Engineer: The target is a TfoX N-terminal domain-containing protein from Pseudomonadota, and the binder is an antibody Fv. Where do they meet?

Target sequence: MPLSPGFSDYVVELLAGLGRVEARRMFGGAGLFRDGVMFGVLLNDVVYFRVDDALQADLKAQGSEPWVYTRNDEAREMGYWRMPETAADDPDEAVDVARRSYAAAVKRKGDGVTKPKRTAAKKAPVKKAATVKSPAKARAKK

Starting Fv: VH: QITLKESGPTLVKPTQTLTLTCTVSGFSVSKSRVHWIRQPPGKALEWLGVIKRDGDTDYNAAFMSRLTITKDNSKNQVVLTMNNMDPVDTATYYCARFFTLRVSFAYWGQGTLVTVSS VL: DIQMTQSPSSLSASVGDRVTITCKASQDIYNKLAWYQQKPGKAPKLLIYDASRLRTGVPDRFSGSGYGTDFTFTISSLQPEDIATYFCQQDYVYPYTFGQGTKLEIK

Predicted complex (target, then binder):
Amino acid sequence: MPLSPGFSDYVVELLAGLGRVEARRMFGGAGLFRDGVMFGVLLNDVVYFRVDDALQADLKAQGSEPWVYTRNDEAREMGYWRMPETAADDPDEAVDVARRSYAAAVKRKGDGVTKPKRTAAKKAPVKKAATVKSPAKARAKK
Amino acid sequence: QITLKESGPTLVKPTQTLTLTCTVSGFSVSKSRVHWIRQPPGKALEWLGVIKRDGDTDYNAAFMSRLTITKDNSKNQVVLTMNNMDPVDTATYYCARFFTLRVSFAYWGQGTLVTVSS
Amino acid sequence: DIQMTQSPSSLSASVGDRVTITCKASQDIYNKLAWYQQKPGKAPKLLIYDASRLRTGVPDRFSGSGYGTDFTFTISSLQPEDIATYFCQQDYVYPYTFGQGTKLEIK
């Protein structure tokens, strides 16, 4: 399932309190970046955050679940956990989780756990008609 | 905890401008998107537009020429302004918000019926 | 704009009956469909989101299914308090659009 129009823009708006967050297109979704560090992934209209052990435990206690990728008949946890559903429209909660996630991502930078896969970079609204939910030039907004 | 409430005139004459205020509590309009939706009597709901956290807006093209949504973060209020009202604009007007992006309109105001007639 | 067409426009059924309402989107909305209940004089109440997920606190006699353009809403055993109008809504892309509603009555 591709991301809904405007989903990336909504998430960037939601996380504005973290600082300058960018969504960069990746195969099947988008990556969330701050200061060149990827701390989140957007897939199928779900936000996943990079975790350390403490954040993982807190998210699991809130009913979150890991992003699991199956390769060669083996399921692999990618070190990202779903943002709590309550955070999706609560910027204070979302930013708090994202701040912890960003810290975990910075700590892991240069770690072999970060796959050498290329991130999809493609990189990029007035009073306007709402035909799409994105300010990315006539495309995708919620 | 979260509440939205519409207030404003219930009777408007044709050609006049409608102004409705959505007062919210339990959250800040600076931290959430707020939508306006209307329902003509006996008809389908119509989405009018949204004001985002940063004040940017998206409008339904059918109403865009006469519709303005603004907000006052300090008063925790969102304001709908609709120019050149016509009897066909008679409807119950709601302000609403999502619970989450994934969970659609979970929070609605009680609605206010606006009648447009001479 | 994405048109949402419901069927039927009205329905009469007995307590305990299985009730089925359908909603058709004019283009692919994937699973981005919500179902609402609305009683006279009240705001809509969200029952189902993402086509099939029940909102917390909604009785499990309510269910939804579908993907793409064709969606189904079901009440497995109709109760007296289920008298209402039911709407589908797509939340895939602005403008969000709603079905015309199905008025459900008890025989």

Analyst: The site spans the target's N-terminal residues, the helix bearing Y10 and E13, D45, an acidic stretch from E85 to D92, and the basic tail. Binder residues are marked HC or LC, for heavy or light chain, and unmarked ones are the target's. Numbering is sequential along each chain. All structures and binding effects here are inferred by computation, not observed.

Engineer: The first step pairs HC R53D with HC T100L. How does it rank?

Analyst: It is predicted to weaken binding, so the start remains the parent sequence. HC R53 forms a salt bridge with E13 and a hydrogen bond to Y10, while HC T100 rests against E85 and A88. The variant cannot be placed reliably. Aspartate may repel E13, but neither mutation is isolated.

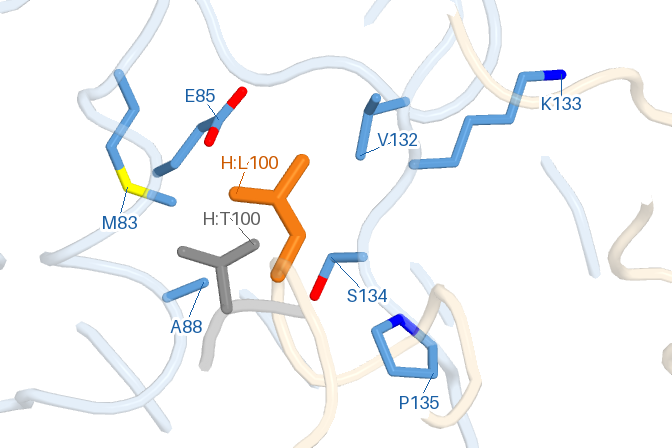
HC T100L near E85 and A88, with the old side chain gray, the new one orange and target residues blue. Dashes in these pictures mark polar contacts in a single prediction; only those that persist from model to model count as bonds in the text.

Engineer: What about LC Y92E?

Analyst: This is predicted to weaken binding greatly. The tyrosine lies against S4 and P5, and with glutamate no dependable pose emerges. A charged side chain probably replaces ring-on-proline packing poorly.

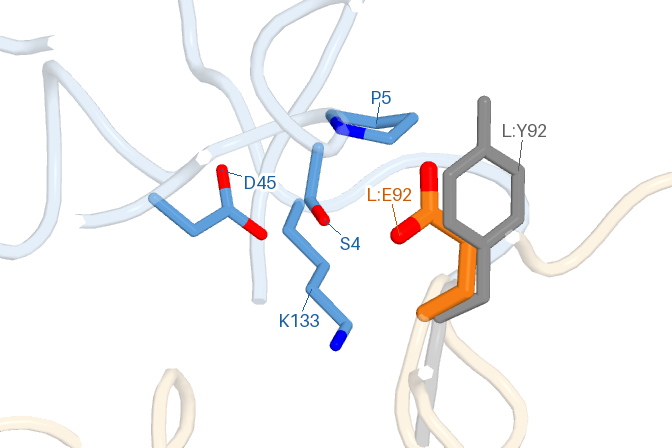
LC Y92E, overlaid on the parent's pose, near S4 and P5.

Engineer: And HC S32Y?

Analyst: It is predicted to strengthen binding greatly, and becomes the parent sequence. Serine has no lasting contact, whereas tyrosine hydrogen-bonds to the D89 backbone and packs against P91, so its reach likely helps. The pose shifts, bringing HC F98 onto Y10 and breaking the salt bridge between HC R53 and E13.

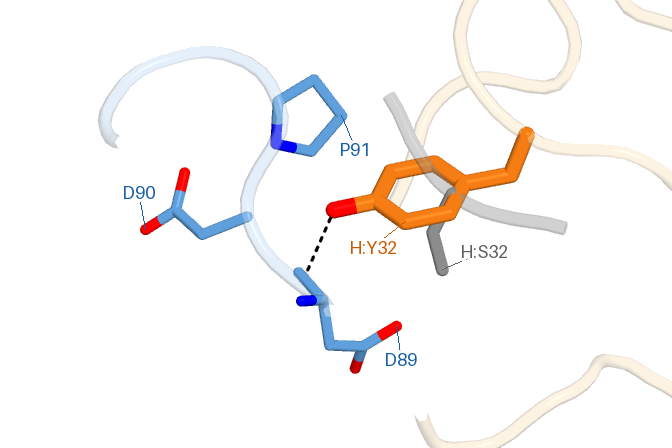
HC S32Y beside D89, D90 and P91.

Engineer: What does LC D91T do?

Analyst: Predicted binding strengthens sharply, and the mutation is carried forward. Neither residue holds a target contact, though HC F99 gains packing against A88. Removing a negative charge may suit this largely acidic site, but the contacts hardly explain so large an effect.

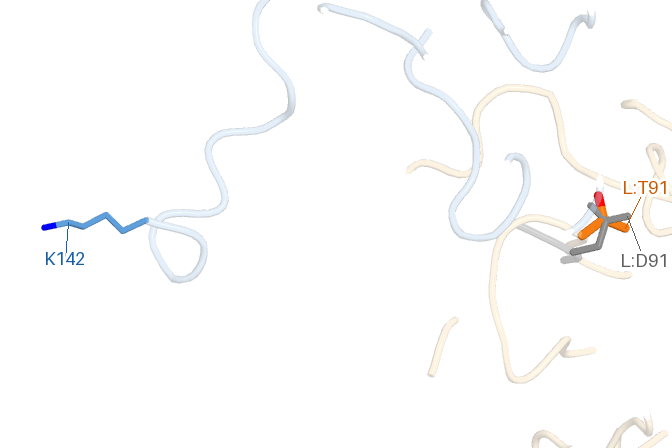
LC D91T, shown with K142.

Engineer: How does LC V93D compare?

Analyst: Predicted binding is essentially unchanged, so the parent sequence stays. The pose moves, but aspartate sits against P5 as valine does.

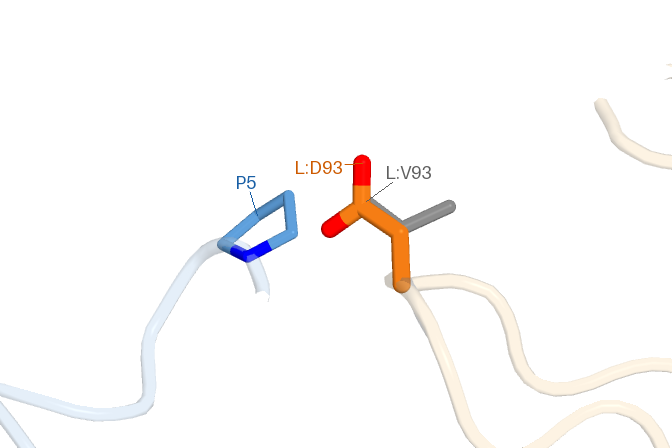
LC V93D beside P5, with the parent overlaid on the new pose.

Engineer: What happens with HC R53Y?

Analyst: The mutation is predicted to weaken binding. Tyrosine keeps the backbone hydrogen bond and packing with E13 and adds A16, while LC K32 loses touch with M1. Giving up a positive charge near E13 may outweigh the added packing.

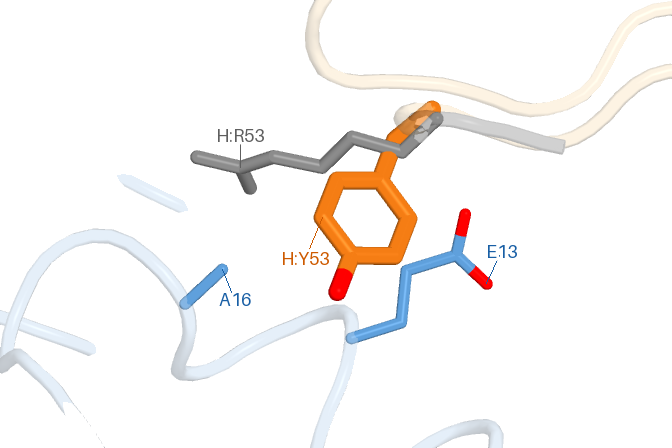
HC R53Y near E13 and A16, with the parent overlaid on the new pose.

Engineer: And HC Y32V?

Analyst: Weaker binding is predicted. Valine still meets P91 but cannot make tyrosine's hydrogen bond to the D89 backbone. The pose shifts and HC T100 also loses a hydrogen bond to D89, losses that new contacts elsewhere apparently do not repay.

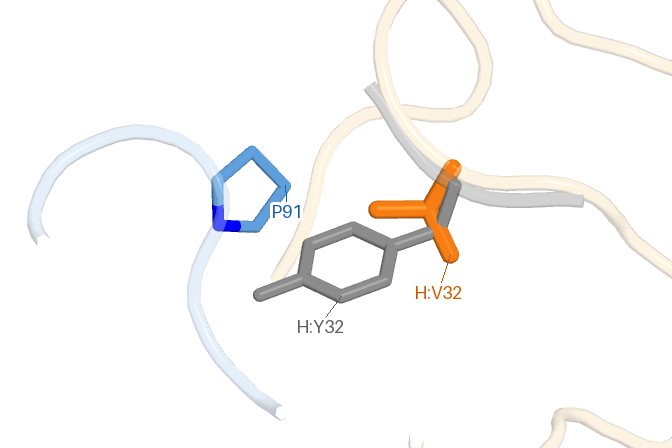
HC Y32V beside P91, with the parent overlaid on the new pose.

Engineer: This step combines HC F99R and HC V103R. What follows?

Analyst: Together they are predicted to weaken binding. HC F99 packs against A88 and D89, and HC V103 against Y10. In the shifted pose, the arginines only graze D89 and P5 respectively. Lost hydrophobic packing is a plausible cause.

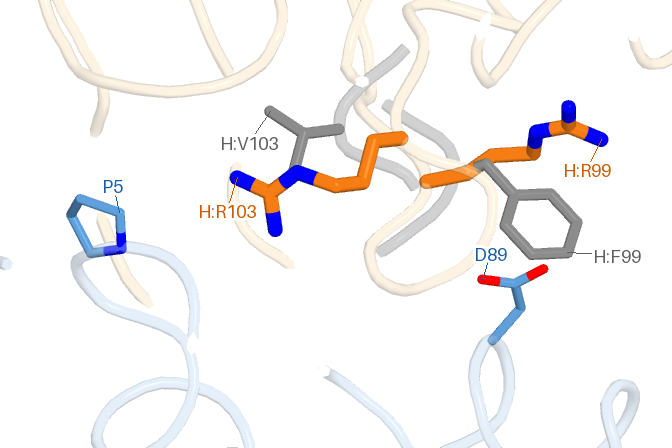
HC F99R and HC V103R with D89 and P5, the parent overlaid on the new pose.

Engineer: And HC F99R alone?

Analyst: That is also predicted to weaken binding. Arginine again just brushes D89, the pose moves, and HC T100 and HC L101 lose hydrogen bonds to D89 and A88. The phenylalanine may seat this loop in a way that a complementary charge cannot.

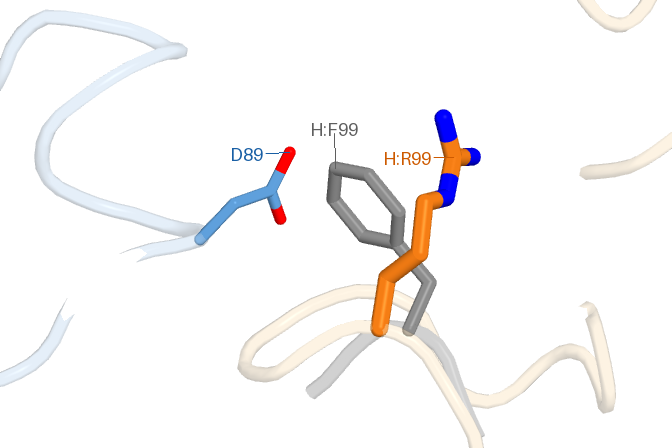
HC F99R near D89, with the parent overlaid on the new pose.

Engineer: What about HC Y32K with LC K32N?

Analyst: The pair is predicted to weaken binding severely, leaving no trustworthy pose. It removes both the tyrosine that meets D89 and P91 and the lysine that forms a salt bridge with D45. Either loss could matter.

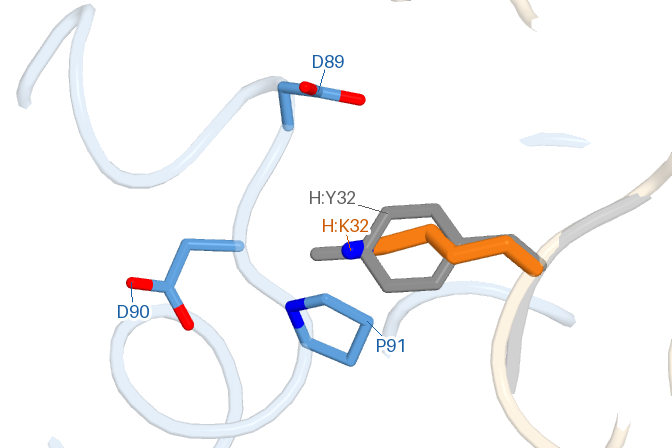
HC Y32K, overlaid on the parent's pose, near D89 and P91.

Engineer: How does the framework mutation LC Y49A fare?

Analyst: Much weaker binding is predicted. The tyrosine only skims E85, alanine makes no stable contact, and LC R53 even gains a salt bridge to E85. The contacts do not explain this; perhaps the ring supports neighbouring loops.

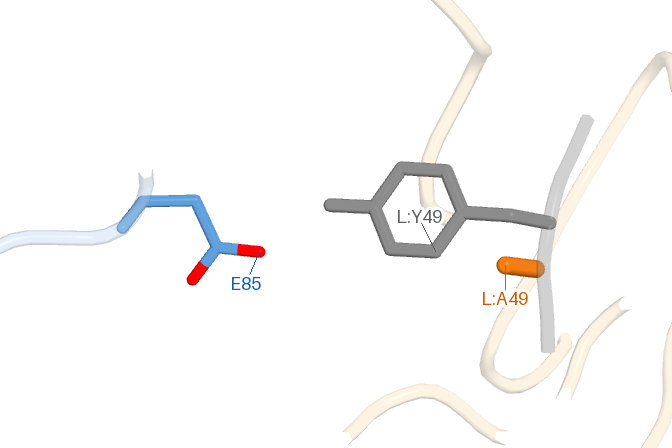
LC Y49A near E85.

Engineer: And HC Y32W with LC Y94H?

Analyst: This step is predicted to weaken binding greatly. Tryptophan keeps the packing against D89 and P91 but lacks the hydrogen bond, and histidine loses LC Y94's faint contact with Y10. The pose shifts, and HC F99 loses its packing against A88 and D89. The two mutations' effects cannot be separated.

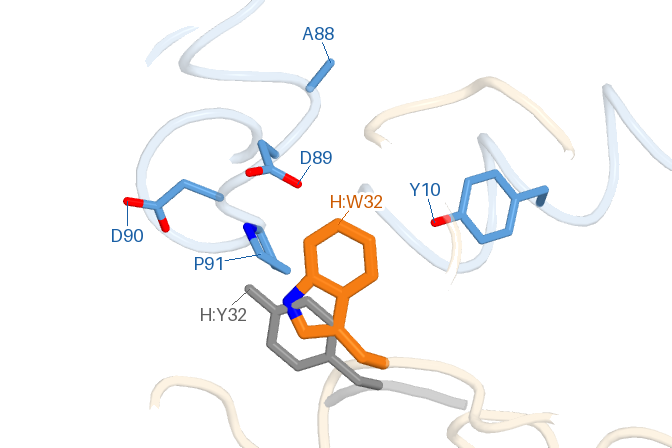
HC Y32W with A88, D89 and P91.

Engineer: What does HC F98P with LC V93D give?

Analyst: The combination is predicted to strengthen binding, and both enter the parent sequence. Proline only grazes Y10 and D89, where phenylalanine packs against Y10, and HC F99 loses its packing too. However, LC D93 keeps P5 and reaches the positively charged K137, while LC R53 gains a salt bridge with E85. LC V93D alone makes little difference, so the gain may come from the proline or from the pairing.

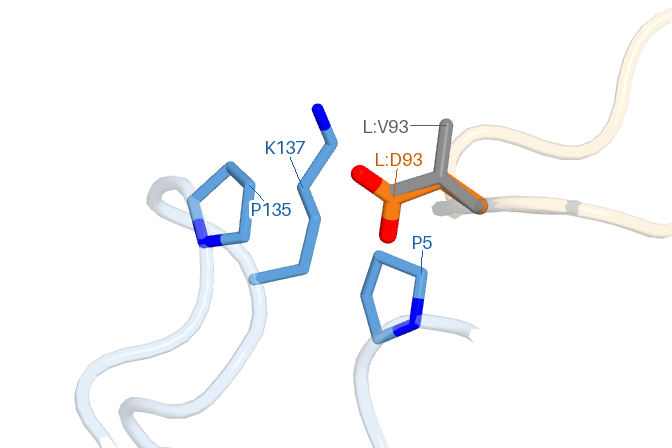
LC V93D near P5 and K137, with the previous parent overlaid on the new pose.

Engineer: How about HC R33W?

Analyst: Predicted binding weakens sharply. Both side chains lie against Y10 and E13, but only arginine forms a salt bridge with E13, which suggests that charge matters here.

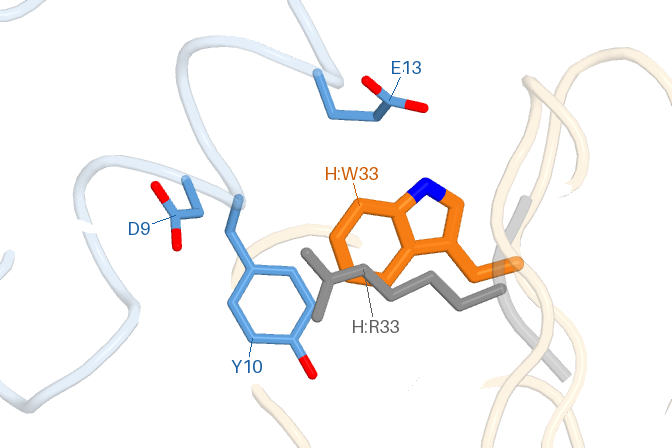
HC R33W beside D9, Y10 and E13.

Engineer: And HC T100Y?

Analyst: It is predicted to leave binding about level, and is not kept. Tyrosine retains threonine's backbone hydrogen bond and packing with D89 and adds Y10, L14 and P91, while HC L101 loses A88. The wider contact brings no evident benefit.

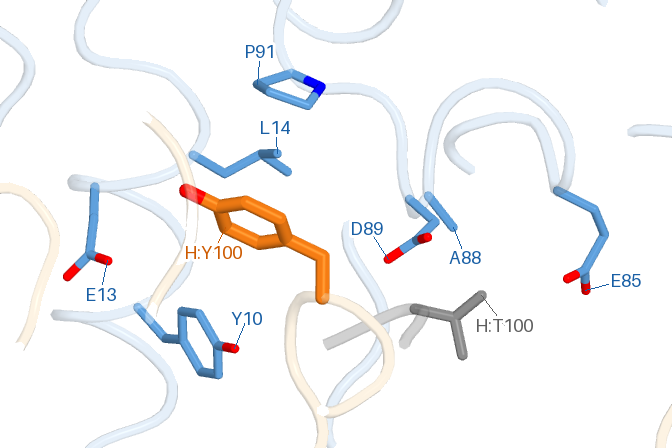
HC T100Y among Y10, L14, D89 and P91.

Engineer: Which variant ranks highest overall?

Analyst: The one carrying HC S32Y, HC F98P, LC D91T and LC V93D. It is predicted to bind far more strongly than the start, with a confidently modelled interface.

Its sequence: VH: QITLKESGPTLVKPTQTLTLTCTVSGFSVSKYRVHWIRQPPGKALEWLGVIKRDGDTDYNAAFMSRLTITKDNSKNQVVLTMNNMDPVDTATYYCARPFTLRVSFAYWGQGTLVTVSS VL: DIQMTQSPSSLSASVGDRVTITCKASQDIYNKLAWYQQKPGKAPKLLIYDASRLRTGVPDRFSGSGYGTDFTFTISSLQPEDIATYFCQQTYDYPYTFGQGTKLEIK

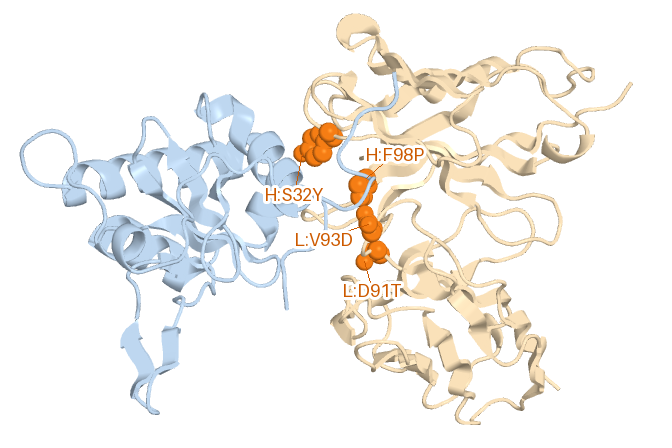
The final complex, with the target pale blue, the binder pale orange and side chains that differ from the start as orange spheres.

Engineer: What does this target want from a binder?

Analyst: The predictions favor positive side chains placed against its acids: HC R33 at E13, HC K31 at D92, HC R97 at D89, HC R102 and LC R53 at E85, and LC K32 at D45. Of these, only HC R33 is tested alone. They also favor tyrosine at HC 32, for the D89 backbone and P91, and at LC 92, for S4 and P5. HC L101 supplies hydrophobic packing around F7, Y10 and L14, and LC D93, LC Y94 and LC P95 meet K137.

Away from the main contacts, they favor threonine over aspartate at LC 91, tyrosine at LC 49, and HC P98 paired with LC D93. They argue against trading HC R33 or HC R53 for aromatics, shrinking HC Y32, making LC 92 acidic, or putting arginine at HC 99 simply because an acid lies nearby.